The target is a bacterial VWA domain-containing protein.

Target sequence: MFGSIPPTLTKDPVMTSDLDAVAFAVNPEPRCACLLVLDVSGSMEGERIDALNEGLQVFQDALRQDELAAKRVEVGILSFGDSVRIVQDFVTADEFVAPTLVADGVTPMGEAVEQGLDMIEARKRVYDANGIAFSSTVPGSS

Starting minibinder sequence: SSSSFVEFIASLLKEFFSSFAILVFWLSDKNGGASFVVVIVVPEDDDDEADEEDWEELQERFKEIEEEPQEFDDILEEE

Co-folded model of the target and the binder:
Amino acid sequence: MFGSIPPTLTKDPVMTSDLDAVAFAVNPEPRCACLLVLDVSGSMEGERIDALNEGLQVFQDALRQDELAAKRVEVGILSFGDSVRIVQDFVTADEFVAPTLVADGVTPMGEAVEQGLDMIEARKRVYDANGIAFSSTVPGSS
Amino acid sequence: SSSSFVEFIASLLKEFFSSFAILVFWLSDKNGGASFVVVIVVPEDDDDEADEEDWEELQERFKEIEEEPQEFDDILEEE
Repeated sequence: MFGSIPPTLTKDPVMTSDLDAVAFAVNPEPRCACLLVLDVSGSMEGERIDALNEGLQVFQDALRQDELAAKRVEVGILSFGDSVRIVQDFVTADEFVAPTLVADGVTPMGEAVEQGLDMIEARKRVYDANGIAFSSTVPGSS
Repeated sequence: SSSSFVEFIASLLKEFFSSFAILVFWLSDKNGGASFVVVIVVPEDDDDEADEEDWEELQERFKEIEEEPQEFDDILEEE
């Protein structure tokens, strides 16, 4: 019945930033997208949000110490607290800067995860549009 | 016996976020590509009442998105 025309294959529905275009030109390595979905609700106030922020900084350091992960792993961050927020769009791990998050509010985790899945799908489309392959392994395996 | 990014990321998360409840969903395609969704939340004693239903719903949604999901959760369905 319907010709099953797929959605538009152009890049217009997917907003490719100038930062993405430069990053892919400088670093054409395959990508592995890692999305962190972080609870910053009021229950995290105090020592818990401090521990989360500290964990993010050492996570950044660990990724940067591995040269291949630093070039291939992309990190994006969503938070859910008063609202669902994109704290950081996907960037390679060597450009990832650990944020300092503040605990506040109550937001259902389901909304954050649904938005995160949309972000993953959109990022995969950006990779395809720019000829970037996906990566699931760290070179140097035995 | 190459490690995947899954094992690398999982070890970092367990070390650096050990005081949190962590769910890791690893989404792979047939060509060996991978994506991660890592949910880091408050430990259980501060949870709202609906969390268990949310976790099962999330797992079903991940299966719809990936043709061949490879998750750490195969043992979670035992009662």

All structures and changes in binding described here are computed from modelled interfaces, not measured.

Trial 1 makes the mutations Ser1Thr, Phe17Asn, Gly33Ser and Val38Leu in the starting binder, which is the first baseline, and the variant is predicted to bind far worse. It cannot be placed reliably on the target. In the baseline, binder Phe17 lies against target Leu52, Gly55 and Leu56, while binder Val38 pairs its backbone with a target strand. A small polar asparagine seems a poor substitute on the nonpolar patch under Phe17, although its effect is not isolated.

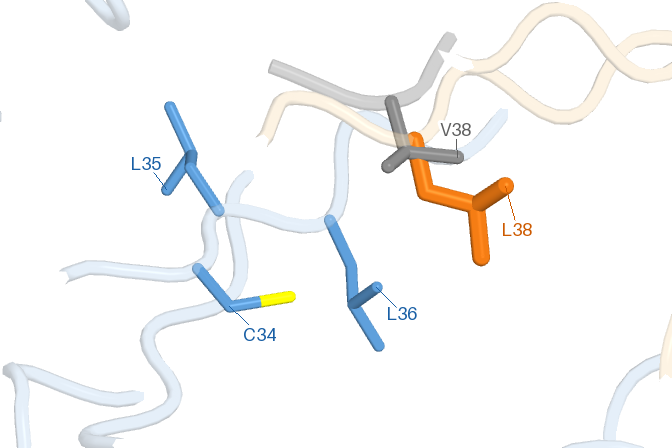
Val38Leu is shown near target Cys34, Leu35 and Leu36, with the old side chain gray, the new one orange and target residues blue. The close-ups each come from a single predicted structure, whose polar contacts are dashed; some don't hold up in repeat predictions, and the text doesn't count them.

Trial 2, Phe5Leu with Phe20Glu, underperforms in silico and yields no dependable pose. Phe5, in the binder's first helix, originally contacts target Cys32, Ala69, Val73, Thr137 and Val138. Binder Phe20, in the following loop, sits among target Met44, Arg48, Ala51 and Leu52. Leucine remains hydrophobic, whereas glutamate brings a charge to a largely nonpolar site, making it the likelier cause despite the nearby arginine.

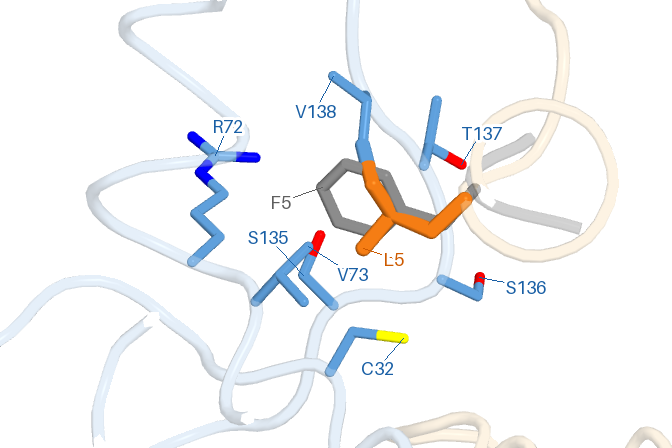
Phe5Leu is shown with target Cys32, Arg72, Val73, Thr137 and Val138.

In trial 3, Phe5Asn and Leu12Arg leave predicted binding about the same. Binder Asn5 retains only target Thr137, and binder Arg12 grazes target Ala62 where leucine met both Phe59 and Ala62. New contacts, from binder Ser35 to target Ala33 and binder Val42 to target Arg48, may compensate. Neither original side chain appears essential, and the baseline stays.

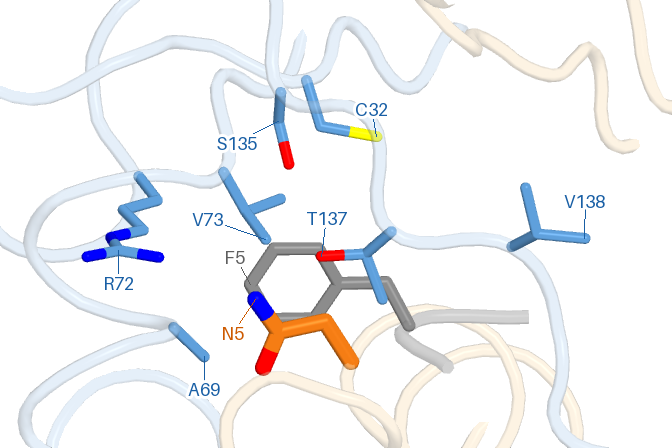
Phe5Asn is shown with target Cys32, Ala69, Val73 and Thr137.

Trial 4 combines Phe20Trp and Gly32His and is predicted to bind worse, with its placement uncertain. Tryptophan may be too bulky for the site beside target Met44 and Leu52. Alternatively, histidine may disturb the binder loop in which the backbone of Gly32 hydrogen-bonds to target Ser136.

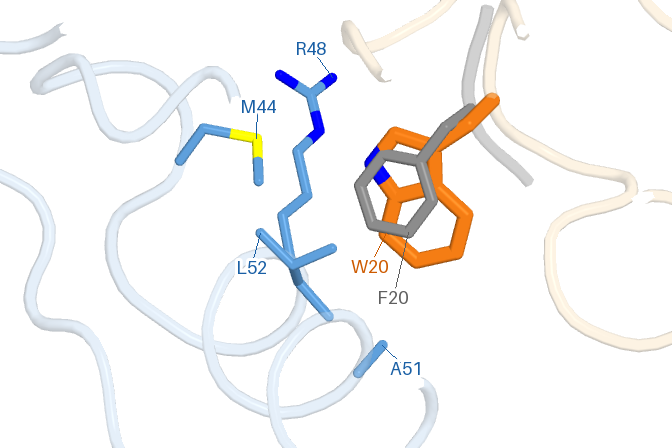
Phe20Trp is shown with target Met44, Arg48, Ala51 and Leu52.

With Phe16Leu, Phe20Ala, Phe62Ala and Glu66His, trial 5 underperforms the baseline in silico. Besides losing the ring at position 20, the binder loses those of Phe16, on target Val58, Phe59 and Ala62, and Phe62, on target Val113 and Leu117. Binder Glu66 has no lasting contact to lose. Reduced hydrophobic coverage is a plausible cause, but no reliable pose is available to confirm it.

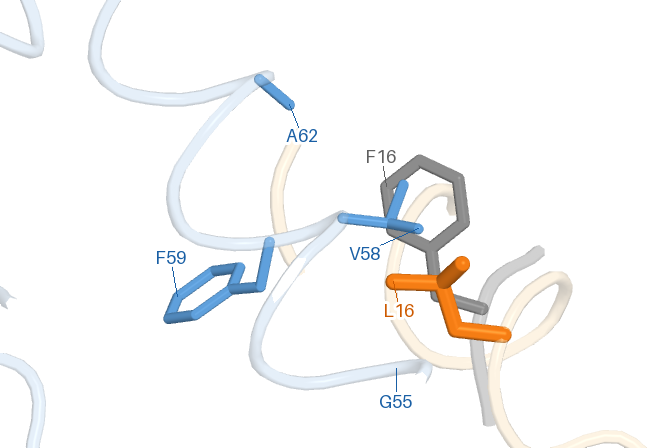
Phe16Leu is shown with target Gly55, Val58, Phe59 and Ala62.

Trial 6 introduces Val39Met and Ile65Met, and predicted binding is essentially unchanged. On the binder's pairing strand, Met39 extends beyond target Met109 to reach Val37, Phe80 and Val113. In its second helix, Met65 keeps target Leu117 and adds Glu121. The longer, flexible side chains touch more surface without an evident benefit and are not retained.

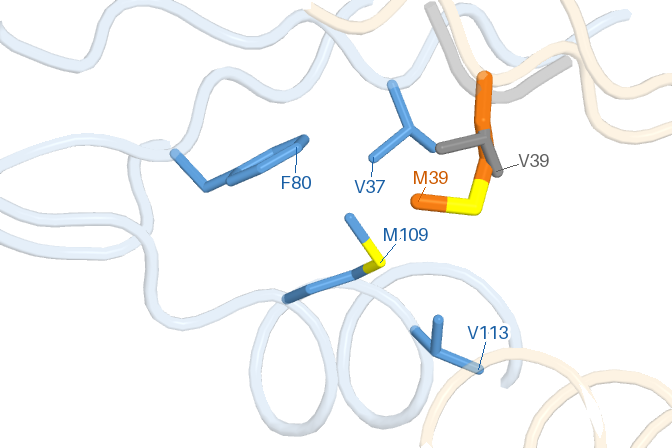
Val39Met is shown with target Val37, Phe80, Met109 and Val113.

Phe16Asn, alone in trial 7, performs about as well as the baseline in silico. Asparagine keeps target Val58 but gives up Phe59 and Ala62. Elsewhere, binder Ala34 gains a backbone hydrogen bond with target Ser135, and binder Arg61 loses its salt bridge to target Glu114. The ring at position 16 thus seems dispensable, though the baseline keeps it.

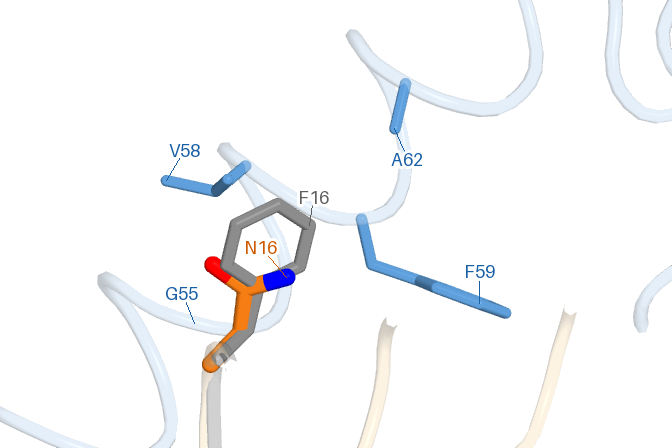
Phe16Asn is shown with target Gly55, Val58, Phe59 and Ala62.

Trial 8 pairs Val37His with Glu66Arg and is predicted to bind worse, with no well-defined complex. Binder Val37 only brushes target Leu35, Val37, Leu117 and Ile120, but a larger, polar histidine could fit poorly in these hydrophobic surroundings. The charge reversal at binder position 66, which has no stable target contact, may also contribute.

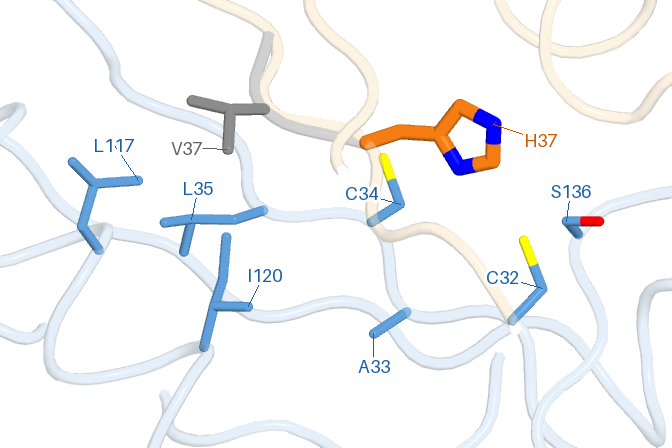
Val37His is shown with target Cys34, Leu35, Leu117 and Ile120.

In trial 9, Trp55Tyr makes no appreciable difference to predicted binding and is not kept. The tryptophan in the binder's second helix rests on target Met109, which the smaller tyrosine scarcely reaches. That contact appears to contribute little.

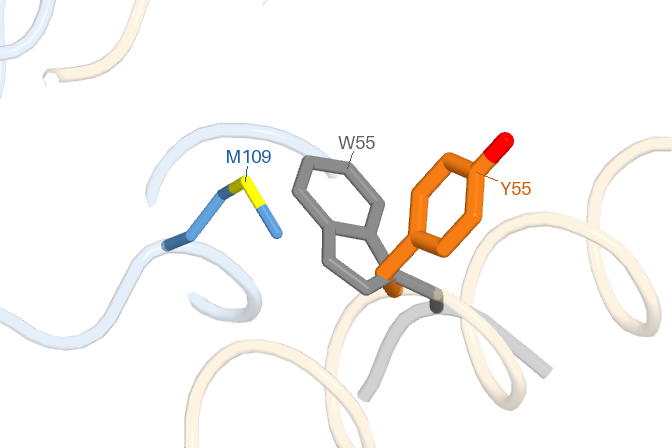
Trp55Tyr is shown with target Met109.

Trial 10 tests Asp54Ala, which outperforms the baseline in silico. The aspartate, also in the second helix, only skims target Met109, and alanine makes no persistent contact. The pose shifts, however, and binder Phe5 loses target Val138. Removing a charge beside a hydrophobic residue, or stabilizing the helix with alanine, might favor the new arrangement, but direct contacts do not explain the gain. This variant becomes the baseline.

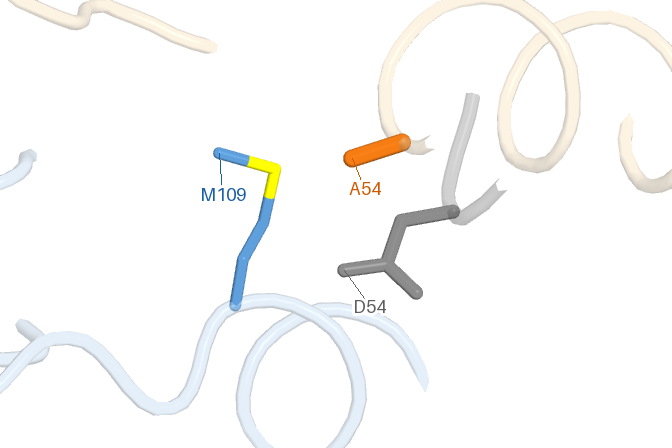
Asp54Ala is shown with target Met109.

Phe20Lys, the only mutation in trial 11, is predicted to bind far worse, and the binder no longer has a credible pose. A flexible, positively charged side chain replaces the ring that covers target Met44, Ala51 and Leu52, and it could also repel target Arg48. This isolated result suggests that the loss of Phe20 contributes to the declines in trials 2, 4 and 5.

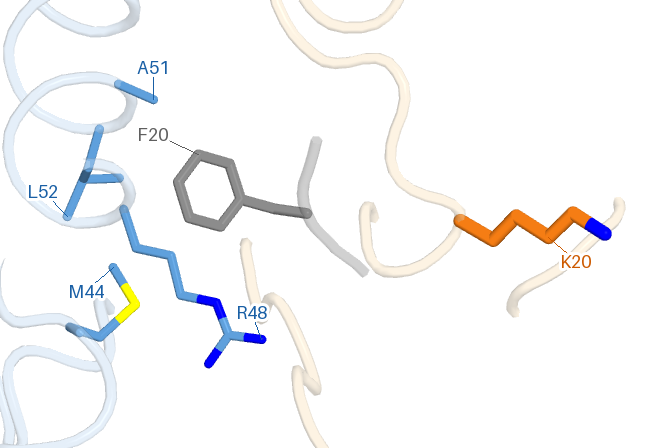
Phe20Lys is shown with target Met44, Arg48, Ala51 and Leu52, with the variant overlaid on the earlier design's pose.

Trial 12 brings together Phe36Asp, Val38Leu and Glu57Lys and is predicted to bind better. In the shifted pose, binder Phe36 lies against target Ala33, Ile120 and Lys124. Aspartate preserves these contacts and adds a salt bridge to Lys124. Binder Leu38 packs against target Leu35 and Ile120, which valine hardly reaches.

Binder Lys57, unlike the glutamate it replaces, settles on target Gly110, Val113 and Glu114 and forms a salt bridge with the last. Binder Arg61 also gains a bridge to target Asp118, while binder Phe62 leaves target Leu117. Better charge matching and fuller packing could both contribute, and all three mutations enter the baseline.

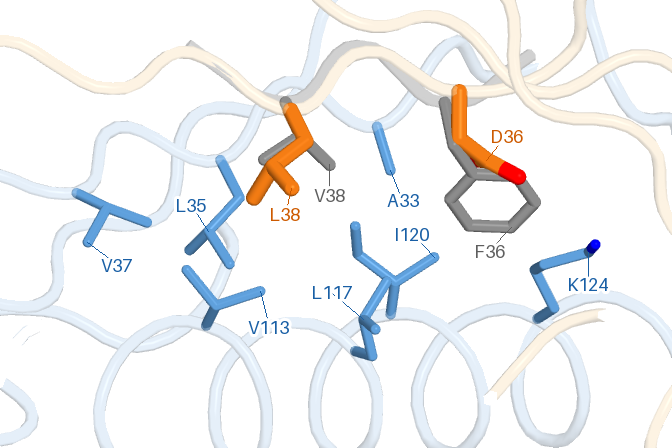
Phe36Asp and Val38Leu are shown with target Ala33, Leu35, Ile120 and Lys124.

In trial 13, Phe5Leu with Leu12Lys outperforms the baseline in silico, and both are carried forward. Binder Leu5 keeps the ring's contacts with target Cys32, Leu68, Ala69, Arg72 and Val73, losing only Val138. Binder Lys12 stays on target Phe59, presumably through its aliphatic stem, but leaves Ala62. Neither adds a contact, so the source of the gain is unclear, although binder Arg61 acquires a salt bridge to target Glu121.

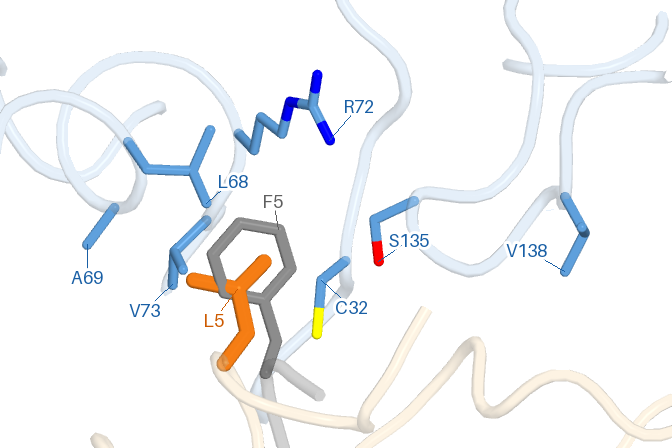
Phe5Leu is shown with target Cys32, Leu68, Ala69, Arg72 and Val73.

Trial 14, Phe16Leu with Glu53Asn, is predicted to bind worse. Binder Leu16 holds target Val58 and Phe59 but not Ala62. Binder Glu53 lies on target Met109 and Gly110 and hydrogen-bonds to the Gly110 backbone, whereas the shorter asparagine makes only glancing contact with Gly110. The salt bridge from binder Glu67 to target Lys124 also disappears. Since position 16 tolerates asparagine in trial 7, the loss of Glu53 is the likelier cause.

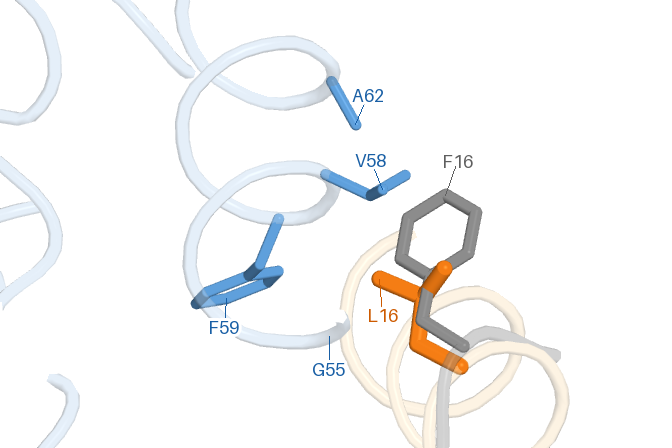
Phe16Leu is shown with target Gly55, Val58, Phe59 and Ala62.

The trial 15 variant carries Leu5Phe, Phe16Tyr, Phe17Ile and Lys57Arg, and it underperforms by a wide margin in silico. Binder Phe5 and Arg57 reproduce the contacts of the residues they replace. Binder Tyr16 loses target Phe59, and binder Ile17 keeps only target Gly55, uncovering Leu52 and Leu56. Together with trial 1, this suggests that position 17 needs the reach of an aromatic ring, though neither trial tests it alone.

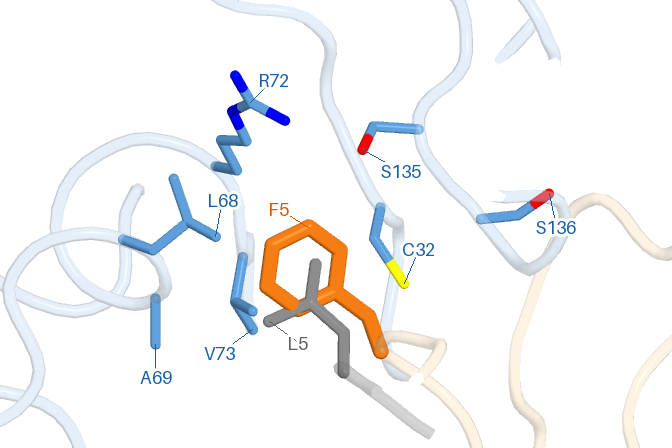
Leu5Phe is shown with target Cys32, Leu68, Ala69, Arg72 and Val73.

Trial 16 applies Leu5Phe, Phe20Lys, Ala50Glu and Glu78Ile and is predicted to bind far worse, with no trustworthy pose. Phe20Lys could account for this, given its effect in trial 11. Ala50Glu additionally puts a charge where the binder meets target Met109, while binder position 78 has no steady contact in the baseline.

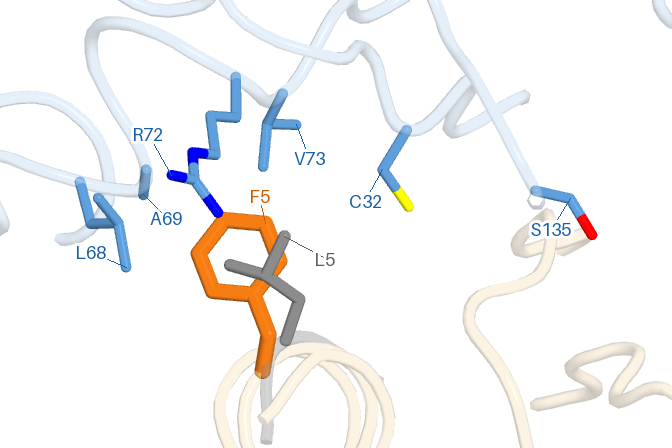
Leu5Phe is shown with target Cys32, Leu68, Ala69, Arg72 and Val73.

In trial 17, Ser4Tyr, Lys12Leu, Phe16Ala and Ser35Val together match the baseline in silico. Binder Tyr4, unlike serine, hydrogen-bonds to target Asp66 and lies against Leu68. Binder Leu12 spreads over target Val58, Phe59, Ala62 and Leu63, while binder Ala16 contacts only Gly55 and Val58. Binder Val35 loses the serine's contact with target Phe134, and binder Ile9 leaves target Cys34 and Val73. Gains and losses may cancel, and none of these mutations is adopted here.

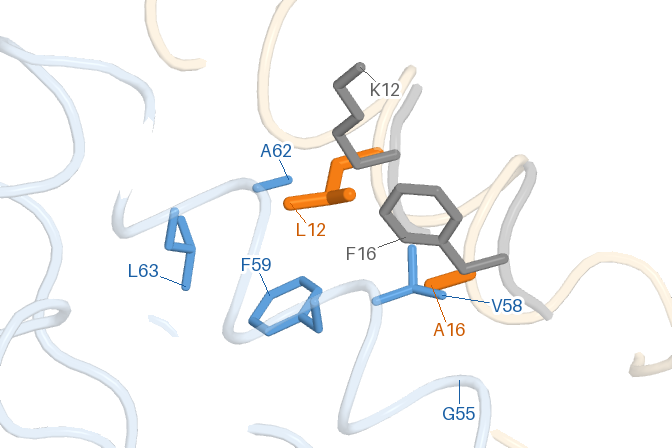
Phe16Ala and Lys12Leu are shown with target Gly55, Val58, Phe59, Ala62 and Leu63.

Trial 18 combines Asp46Asn and Glu53Arg and is predicted to bind worse. Asn46 removes a binder negative charge close to target Asp39, which might be expected to help. However, Arg53 gives up the glutamate's packing on target Met109 and Gly110 and its hydrogen bond to the Gly110 backbone, and binder Glu67 again loses target Lys124. The parallel with trial 14 suggests that Glu53 helps seat the second helix.

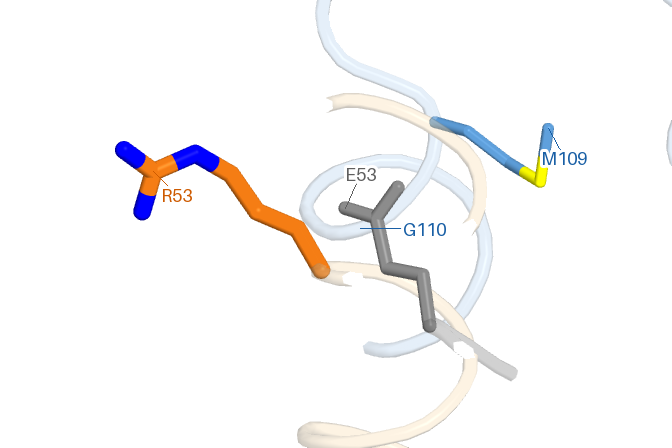
Glu53Arg is shown with target Met109 and Gly110.

With Ser1Asp, Ser4Tyr, Val41Ile and Glu78Ile, trial 19 outperforms the baseline in silico, and all four are retained. Binder Tyr4 again hydrogen-bonds to target Asp66 and packs against Asp66 and Leu68, and binder Phe8 gains target Leu63. Binder Ile41 preserves the backbone pairing with target Val37 and Asp39 and the contact with Leu38, but loses Leu52. Neither terminal substitution makes a lasting contact. Tyr4 offers the most visible explanation, although it is not isolated and comes with no net gain in trial 17.

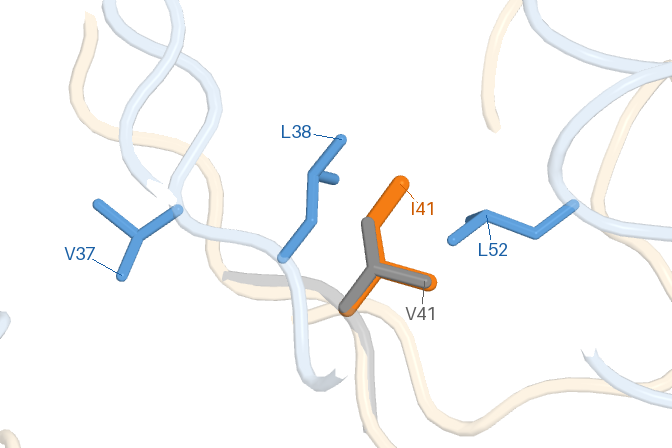
Val41Ile is shown with target Val37, Leu38 and Leu52.

The trial 19 variant is the best design overall, with a confidently modelled interface, and is predicted to bind far better than the start. It carries Ser1Asp, Ser4Tyr, Phe5Leu, Leu12Lys, Phe36Asp, Val38Leu, Val41Ile, Asp54Ala, Glu57Lys and Glu78Ile.

Final sequence: DSSYLVEFIASKLKEFFSSFAILVFWLSDKNGGASDVLVIIVPEDDDDEADEEAWEKLQERFKEIEEEPQEFDDILEIE

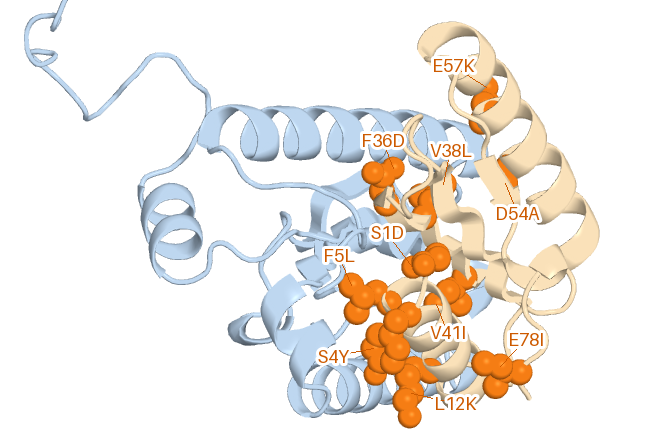
The final complex is shown with the target pale blue, the binder pale orange and side chains that differ from the start as orange spheres.

For this target, the predictions favor a central binder strand, with positions 37, 39 and 41 pairing along the target backbone from Ala33 to Asp39, flanked by two helices. On one side, the clearest preference is for binder Phe20 against target Met44, Arg48, Ala51 and Leu52, followed by Phe17 against Leu52, Gly55 and Leu56. Binder Leu5 suits the site around target Ala69 and Val73, and Tyr4 can engage target Asp66, while positions 12 and 16 accept varied side chains.

On the other side, the favored binder has Ala54, Glu53 at the target Gly110 backbone, and complementary charges: Asp36 and Glu67 facing target Lys124, and Lys57 and Arg61 facing the acidic stretch of Glu114, Asp118 and Glu121. Most of these preferences are inferred from combined mutations. The predictions argue against replacing Phe20, especially with lysine, against shrinking Phe17 or replacing Glu53, and against assuming that extra hydrophobic contact alone improves binding.